The target is MntR, a transcriptional regulator from Akkermansia, and the sequence shown may be just one domain of it. The site spans two helical stretches and nearby loops, and mixes aromatic and aliphatic side chains with many charged ones. The binder is a 67-residue minibinder that meets it mainly through helices 1 and 3.

Target sequence: MIHEKFSTPELSNSLEDYIEAVRNIELEKGCATVGEIAESLNVKKPSASLAMKQLKERGLVEYTQYSPIVLTREGRYYADRVISCHTMVKEFLITVLKMEEKRADEVACCIEHIMTLEEISRFQLLTDRCRERGE

Starting binder: MSRLERRRLKYSIEMELVLAAIASPKERARVRAIMERAIETDDAEEGKRLMLEGHALFREIVRAEDQ

This is the structural model for those sequences.
């Protein structure tokens, strides 16, 4: 009863990491392969392949043997939501706490799954106020 | 920060994410109209109902577009 009541069903933390990875690779290279996803997350290919099947079952990716992974439009929404949460936390850590970028990225990955979008959106507000006050 | 301001920020973020996933400008405008009303109202129950309506329309649109 603490979580959002009107949002679409949430993915597990593991599947959130996978769909985020698919989107990041897609944005960088145009499409994603199971091998690239596995390498990005430091997991074995069978684990990544299983995750893609699970995302396909939910209608979030198109996945067939021998073709690139493609996000559906609904999948893009979920992925961009996860990335937005990551970005908001990371920017706060860098801007407000003066954390080194690589470390901020690592910490943001740990935090983004624990907090709700409402809680994380406050990071954006605080970051903006910090920039206005003194950069 | 008031509860209303926090709700409006959350809804604005959700609207931006939803709209970015819709291909059709015409369908984007339909969803935007509903979600902007959700952001503008100071009635929490009306805002929640409008966001649910906007999300339902969004899912219908993008599932059709993914055909």
């Amino acid at each position: 009863m603490i979580h959002e009541k009107f949002s679409t069903p949430e993915l597990s933390n593991s599947l959130e990491d996978y769909i985020e990875a698919v989107r990041n690779i897609e944005l960088e290279k145009g499409c994603a392969t199971v091998g690239e996803i596995a390498e990005s997350l430091n997991v074995k290919k069978p684990s990544a392949s299983l995750a893609m099947k699970q995302l396909k079952e939910r209608g979030l990716v198109e996945y067939t043997q021998y073709s690139p992974i493609v996000l559906t439009r609904e999948g893009r929404y979920y992925a961009d939501r996860v990335i937005s949460c990551h970005t908001m936390v990371k920017e706060f850590l860098i801007t407000v706490l003066k954390m080194e970028e690589k470390r901020a990225d690592e910490v943001a990955c740990c935090i983004e799954h624990i907090m709700t979008l409402e809680e994380i959106s406050r990071f954006q507000l605080l970051t903006d106020r910090c920039r206005e006050r003194g950069e | 920060m008031s509860r209303l301001e926090r709700r409006r920020l959350k809804y604005s973020i959700e609207m931006e994410l939803v709209l970015a996933a819709i291909a059709s400008p015409k369908e984007r405008a339909r969803v935007r109209a509903i979600m902007e009303r959700a952001i503008e109202t100071d009635d929490a129950e009306e805002g929640k109902r409008l966001m649910l309506e906007g999300h339902a329309l969004f899912r219908e649109i993008v599932r059709a577009e993914d055909q």

All structures here are models, and the effects on binding are estimates that no experiment has checked. Each trial alters the incumbent, the best design so far.

Problem 1. Binder Arg6, in helix 1, lies against the target's Arg122, another positive residue. What does Arg6→Val do?

Solution. It is predicted to improve binding and is kept. Valine still touches Arg122, while binder Met1 and Glu5 gain contacts along that target helix. Relief of charge repulsion is the likely reason.

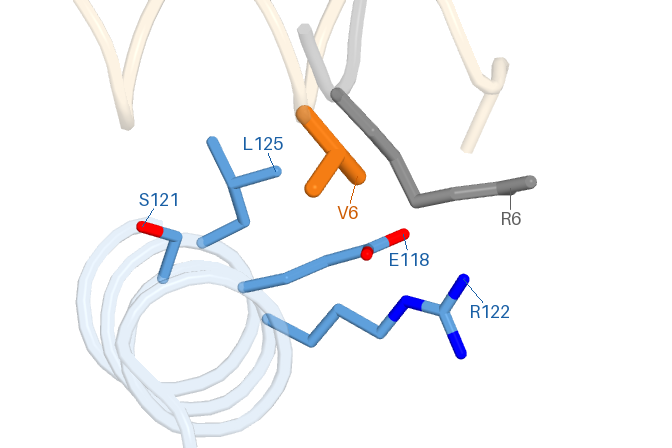
Arg6→Val, with the old side chain in gray, the new one in orange, and target Glu118, Ser121, Arg122 and Leu125 in blue. Throughout, dashed lines are the polar contacts of just the one model drawn; some don't hold up in repeat predictions, and the text doesn't count them.

Problem 2. In helix 3, binder Asp66 touches target Thr72 and Arg73 and hydrogen-bonds to the latter's backbone. How does Asp66→Tyr fare?

Solution. Predicted affinity decreases. Tyrosine retains the hydrogen bond but stops packing against Arg73, which also loses its contacts with binder Ala21, Ala23 and Glu65. The bulky ring probably unsettles this cluster.

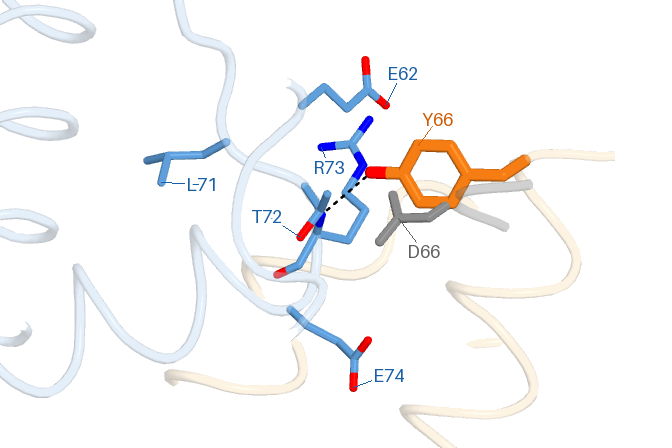
Asp66→Tyr beside target Thr72, Arg73 and Glu74.

Problem 3. Binder Arg63 forms a salt bridge with target Glu74, a helical turn from where Asp66 meets target Thr72 and Arg73. What follows from Arg63→Asn/Asp66→Leu?

Solution. The pair is expected to hurt badly, and the binder cannot be reliably placed. Losing two polar attachments may be why, though their shares cannot be separated.

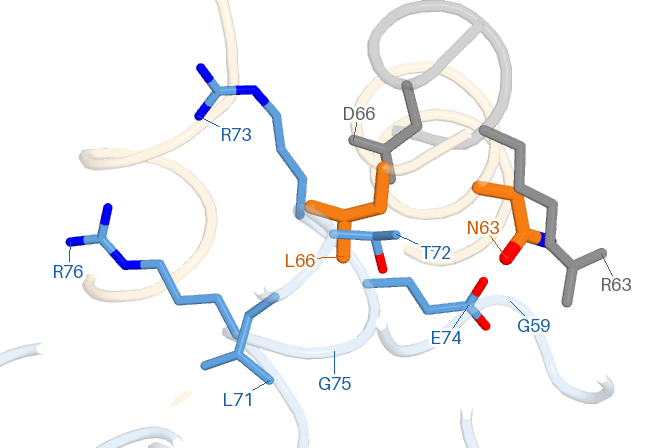
Arg63→Asn/Asp66→Leu overlaid on the earlier pose, near target Thr72, Arg73 and Glu74.

Problem 4. From helix 1, binder Glu14 touches target Phe6 and Leu117, hydrogen-bonds to Tyr77 and pairs with Arg81. Does Glu14→Gln matter?

Solution. It is computed to be strongly unfavorable, leaving no dependable pose. Glutamine has nearly the same shape but no charge, which suggests that the salt bridge to Arg81 is important.

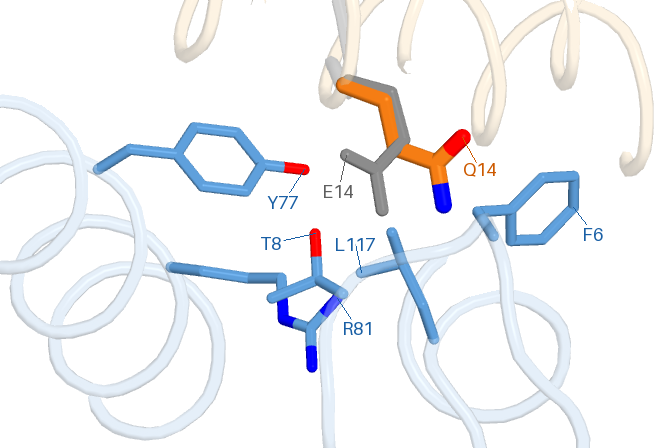
Glu14→Gln among target Phe6, Tyr77, Arg81 and Leu117.

Problem 5. Ala23, in a binder loop, rests against target Arg73. What is the effect of Ala23→Pro?

Solution. Predicted affinity decreases sharply, and the binder's placement becomes uncertain. Proline restricts the backbone and may distort the loop beside Arg73.

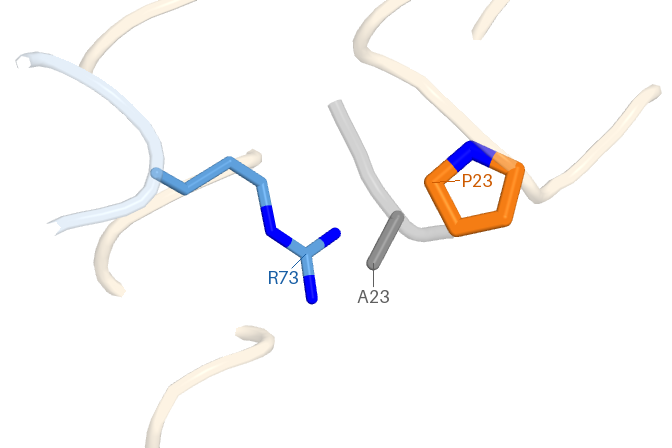
Ala23→Pro next to target Arg73.

Problem 6. Binder Glu14 bonds to target Tyr77 and Arg81, whereas the binder's loop residue Ile22 only grazes target Arg73. What about Glu14→Gly/Ile22→Arg?

Solution. This is predicted to impair binding severely, and no clear arrangement emerges. Given trial 4, losing the glutamate's charge could suffice; the new arginine's part is unknown.

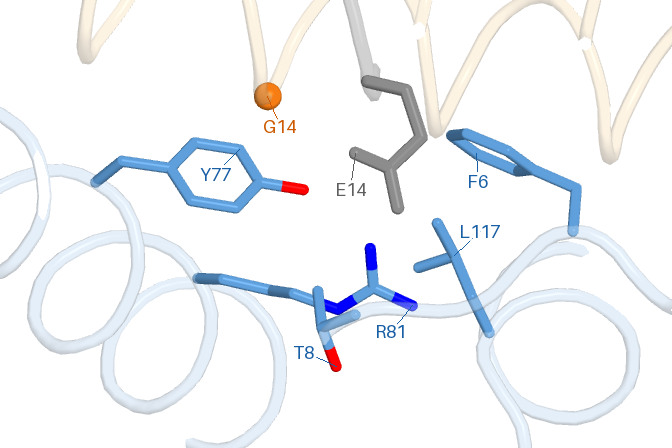
Glu14→Gly superimposed on the earlier pose, with target Phe6, Tyr77 and Arg81.

Problem 7. Binder Arg59, in helix 3, makes only marginal contact with target Glu74. How does Arg59→Leu compare?

Solution. It is computed to be favorable and joins the incumbent. Leucine packs against Glu74, and binder Asp66 gains a hydrogen bond to that residue's backbone. A compact nonpolar side chain may fit the glutamate's carbon stem better than a flexible arginine does.

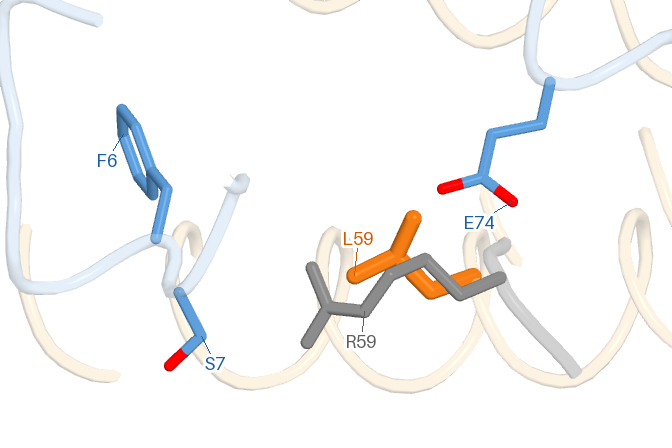
Arg59→Leu with target Phe6, Ser7 and Glu74.

Problem 8. Binder Asp66 now hydrogen-bonds to the backbone of both target Arg73 and Glu74. What happens with Asp66→Ala?

Solution. The change is expected to hurt greatly. Alanine makes no lasting contact, and binder Ala21 and Ala23 again let go of Arg73. With tyrosine also worse, a short hydrogen-bond acceptor seems best suited here.

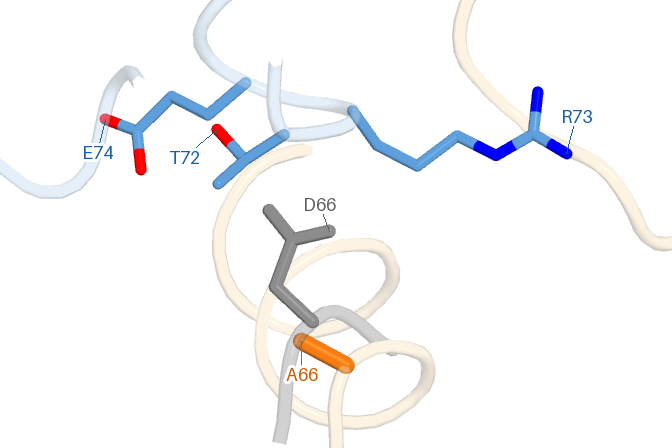
Asp66→Ala facing target Thr72, Arg73 and Glu74.

Problem 9. Binder Ile13, in helix 1, sits against target Met88 and Leu117, while Leu52, in helix 3, has no consistent partner in this incumbent. What does Ile13→Leu/Leu52→Gln do?

Solution. Predicted affinity decreases steeply, with no trustworthy pose. Altered branching at position 13 or added polarity at 52 could be responsible, but neither is tested alone.

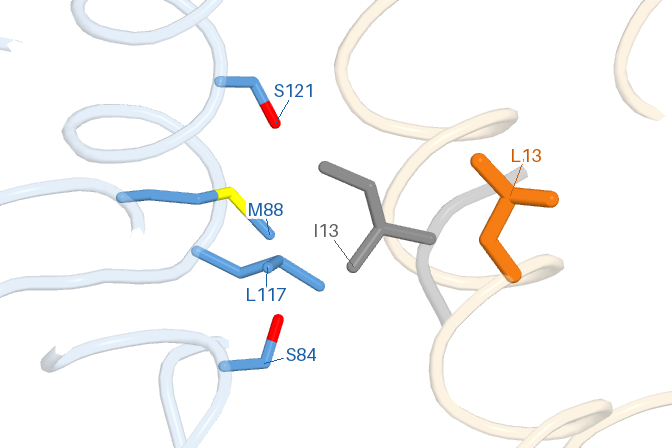
Ile13→Leu placed on the earlier pose, near target Met88, Leu117 and Ser121.

Problem 10. Binder Ala23 touches the positively charged target Arg73. How does Ala23→Asp turn out?

Solution. It is computed to be highly unfavorable. Aspartate forms a salt bridge with Arg73, but the backbone hydrogen bond from binder Ala21 disappears. As with proline, preserving the loop's fit may be what counts.

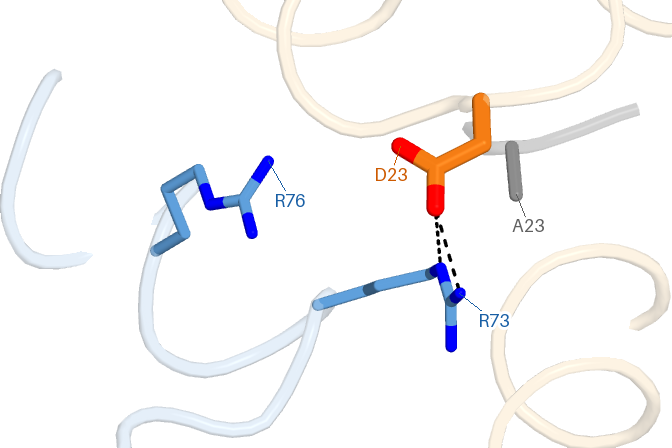
Ala23→Asp alongside target Arg73 and Arg76.

Problem 11. In helix 1, binder Arg3 has no stable contact. Binder Lys10 touches target Leu117, pairs with Glu118 and makes a backbone hydrogen bond to Ser121. What comes of Arg3→Glu/Lys10→Glu?

Solution. The pair is predicted to improve binding, and both changes carry forward. Glu3 forms a salt bridge with target Arg122, although it also lies near the negative Glu118. Glu10 packs against Leu117 and Glu118 without the lysine's polar bonds. The new bridge may outweigh these costs, but neither change can be credited alone.

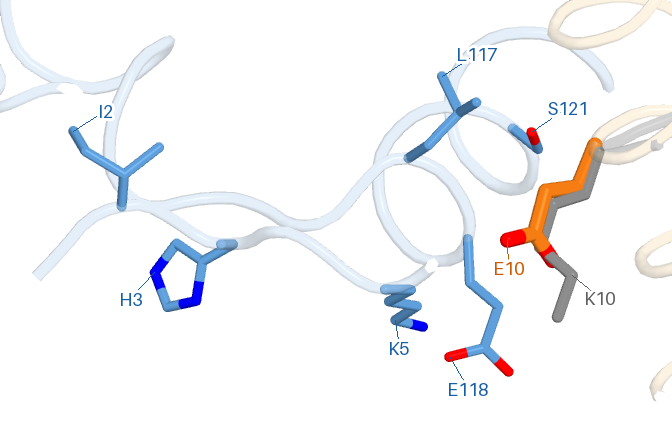
Lys10→Glu with target Lys5, Leu117, Glu118 and Ser121.

Problem 12. At the end of helix 1, binder Ala21 touches target Tyr77 and makes a backbone hydrogen bond to Arg73. What does Ala21→Glu bring?

Solution. It is expected to hurt considerably. The binder adopts a different pose, in which the glutamate has no steady partner. A long, charged side chain probably cannot fit where the methyl group sits.

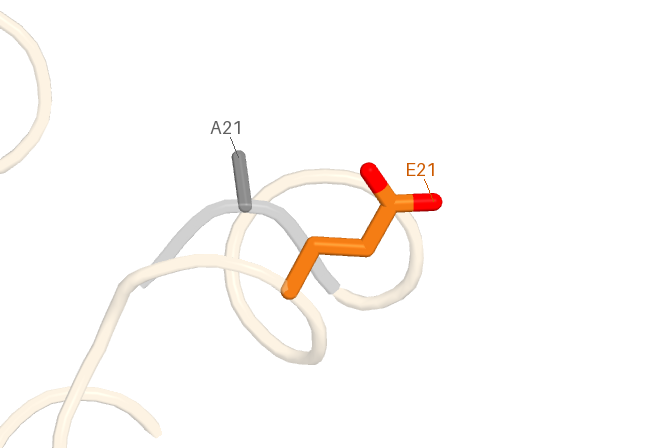
Ala21→Glu with the old binder laid onto the new pose, and no target residue close enough to draw.

Problem 13. Binder Val6 contacts target Glu118, Arg122 and Leu125, and binder Leu59 contacts target Glu74. How does Val6→Arg/Leu59→Met fare?

Solution. Predicted affinity decreases. Methionine keeps the Glu74 contact. Arginine pairs with Glu118 but again lies near Arg122, which loses its bridge to binder Glu3. Trial 1 points to the arginine as the likelier cause, though methionine may contribute.

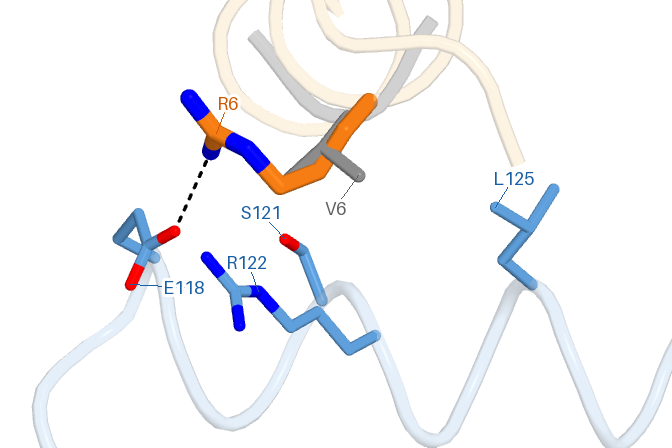
Val6→Arg amid target Glu118, Ser121, Arg122 and Leu125.

Problem 14. Binder Glu3 bridges to target Arg122, and binder Ala21 meets target Arg73 and Tyr77. What is the result of Glu3→Asp/Ala21→Pro?

Solution. Together they are predicted to impair binding greatly, and the pose is unresolved. Proline may deform the end of helix 1, and the shorter acid may reach Arg122 less well, but the trial cannot distinguish these.

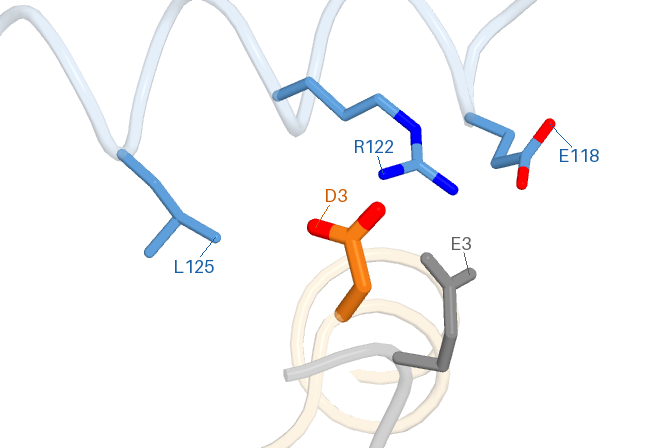
Glu3→Asp mapped onto the earlier pose, with target Glu118, Arg122 and Leu125.

Problem 15. Binder His55, in helix 3, lies against target Phe6 and hydrogen-bonds to its backbone and to Tyr77. What does His55→Trp do?

Solution. The change is computed to be very unfavorable, with no convincing placement. The larger ring probably cannot reproduce histidine's hydrogen bonds in the same space.

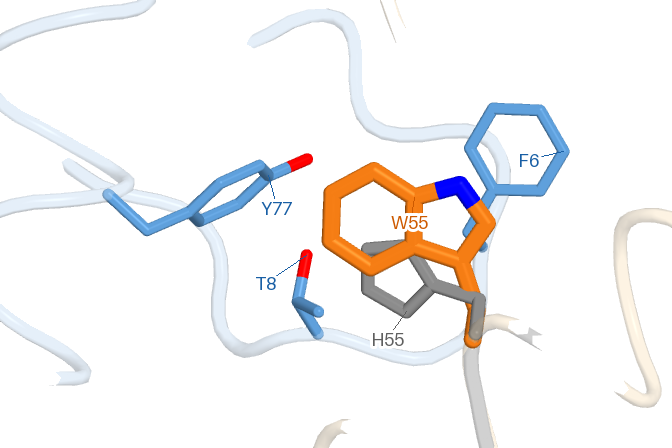
His55→Trp overlaid on the earlier pose, beside target Phe6, Thr8 and Tyr77.

Problem 16. Binder Leu17, in helix 1, covers target Tyr77, Asp80 and Arg81, while Met51, in helix 3, touches target Phe6. What about Leu17→Arg/Met51→Val?

Solution. Predicted affinity decreases markedly, and the complex is too uncertain to read contacts from. Arginine could repel Arg81 and valine could fall short of Phe6; either or both may matter.

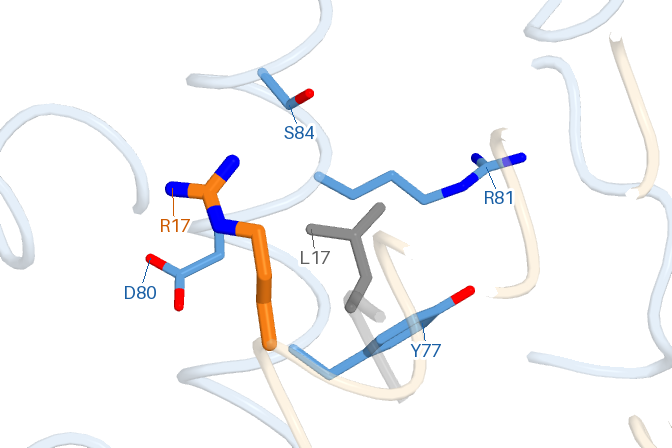
Leu17→Arg set on the earlier pose, near target Tyr77, Asp80 and Arg81.

Problem 17. Binder Ala21 offers target Tyr77 only a methyl group, alongside its backbone bond to Arg73. How does Ala21→Tyr compare?

Solution. It is expected to hurt substantially. Tyrosine hydrogen-bonds to target Arg23 and Asp80 and packs against Arg76, Tyr77 and Asp80. However, its bond to Arg73 is gone, and binder Ala23 and Glu65 stop packing there. The added bulk seems to disrupt more than the new contacts repay.

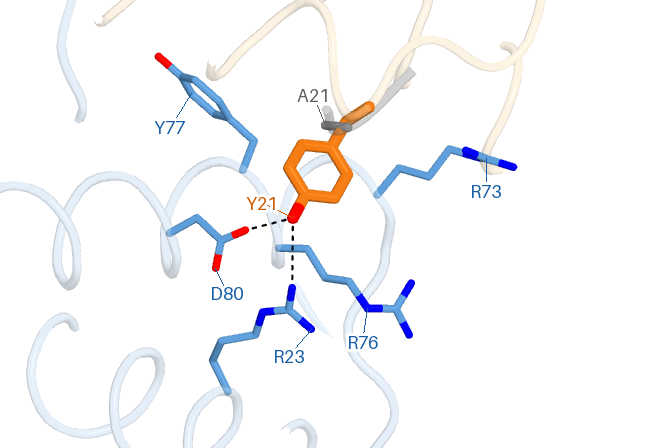
Ala21→Tyr among target Arg23, Arg73, Arg76, Tyr77 and Asp80.

The best design overall comes from trial 11 and carries Arg3→Glu/Arg6→Val/Lys10→Glu/Arg59→Leu. Its predicted affinity is far higher than the starting binder's, and its interface is modeled with confidence.

Final binder: MSELEVRRLEYSIEMELVLAAIASPKERARVRAIMERAIETDDAEEGKRLMLEGHALFLEIVRAEDQ

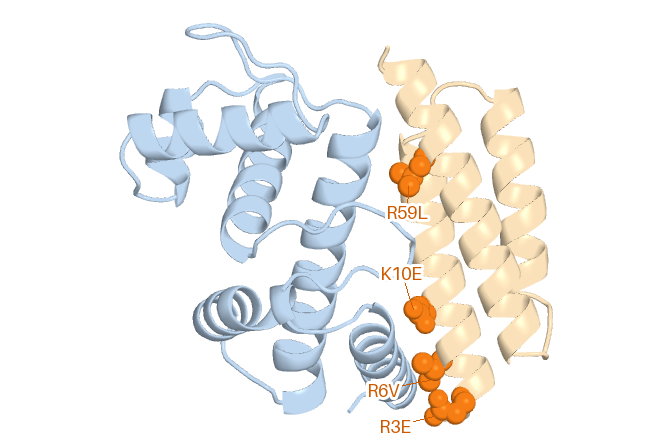
The final complex, with the target in pale blue, the binder in pale orange and side chains that differ from the start as orange spheres.

The predictions favor a binder that surrounds target Tyr77 and Phe6. That calls for glutamate at binder position 14 to pair with target Arg81, histidine at 55 for its hydrogen bonds, and nonpolar neighbors such as Leu17, Val18, Met51 and Phe58. Binder Ile13 extends this packing to target Met88 and Leu117, although none of these nonpolar residues is tested alone.

Around target Arg73 and Glu74, the models prefer alanine at binder positions 21 and 23, leucine at 59 and aspartate at 66, with Arg63 supplying a salt bridge. Near target Arg122 and Glu118, they prefer a small nonpolar side chain at binder position 6 and, taken together, glutamates at 3 and 10.

They argue against positive charge beside target Arg122, loss of the binder's acids at 14 or 66, a larger ring at 55, and bulk, negative charge or proline at 21 and 23. Even a new salt bridge or hydrogen bond appears to be a poor trade if it loosens the fit around target Arg73.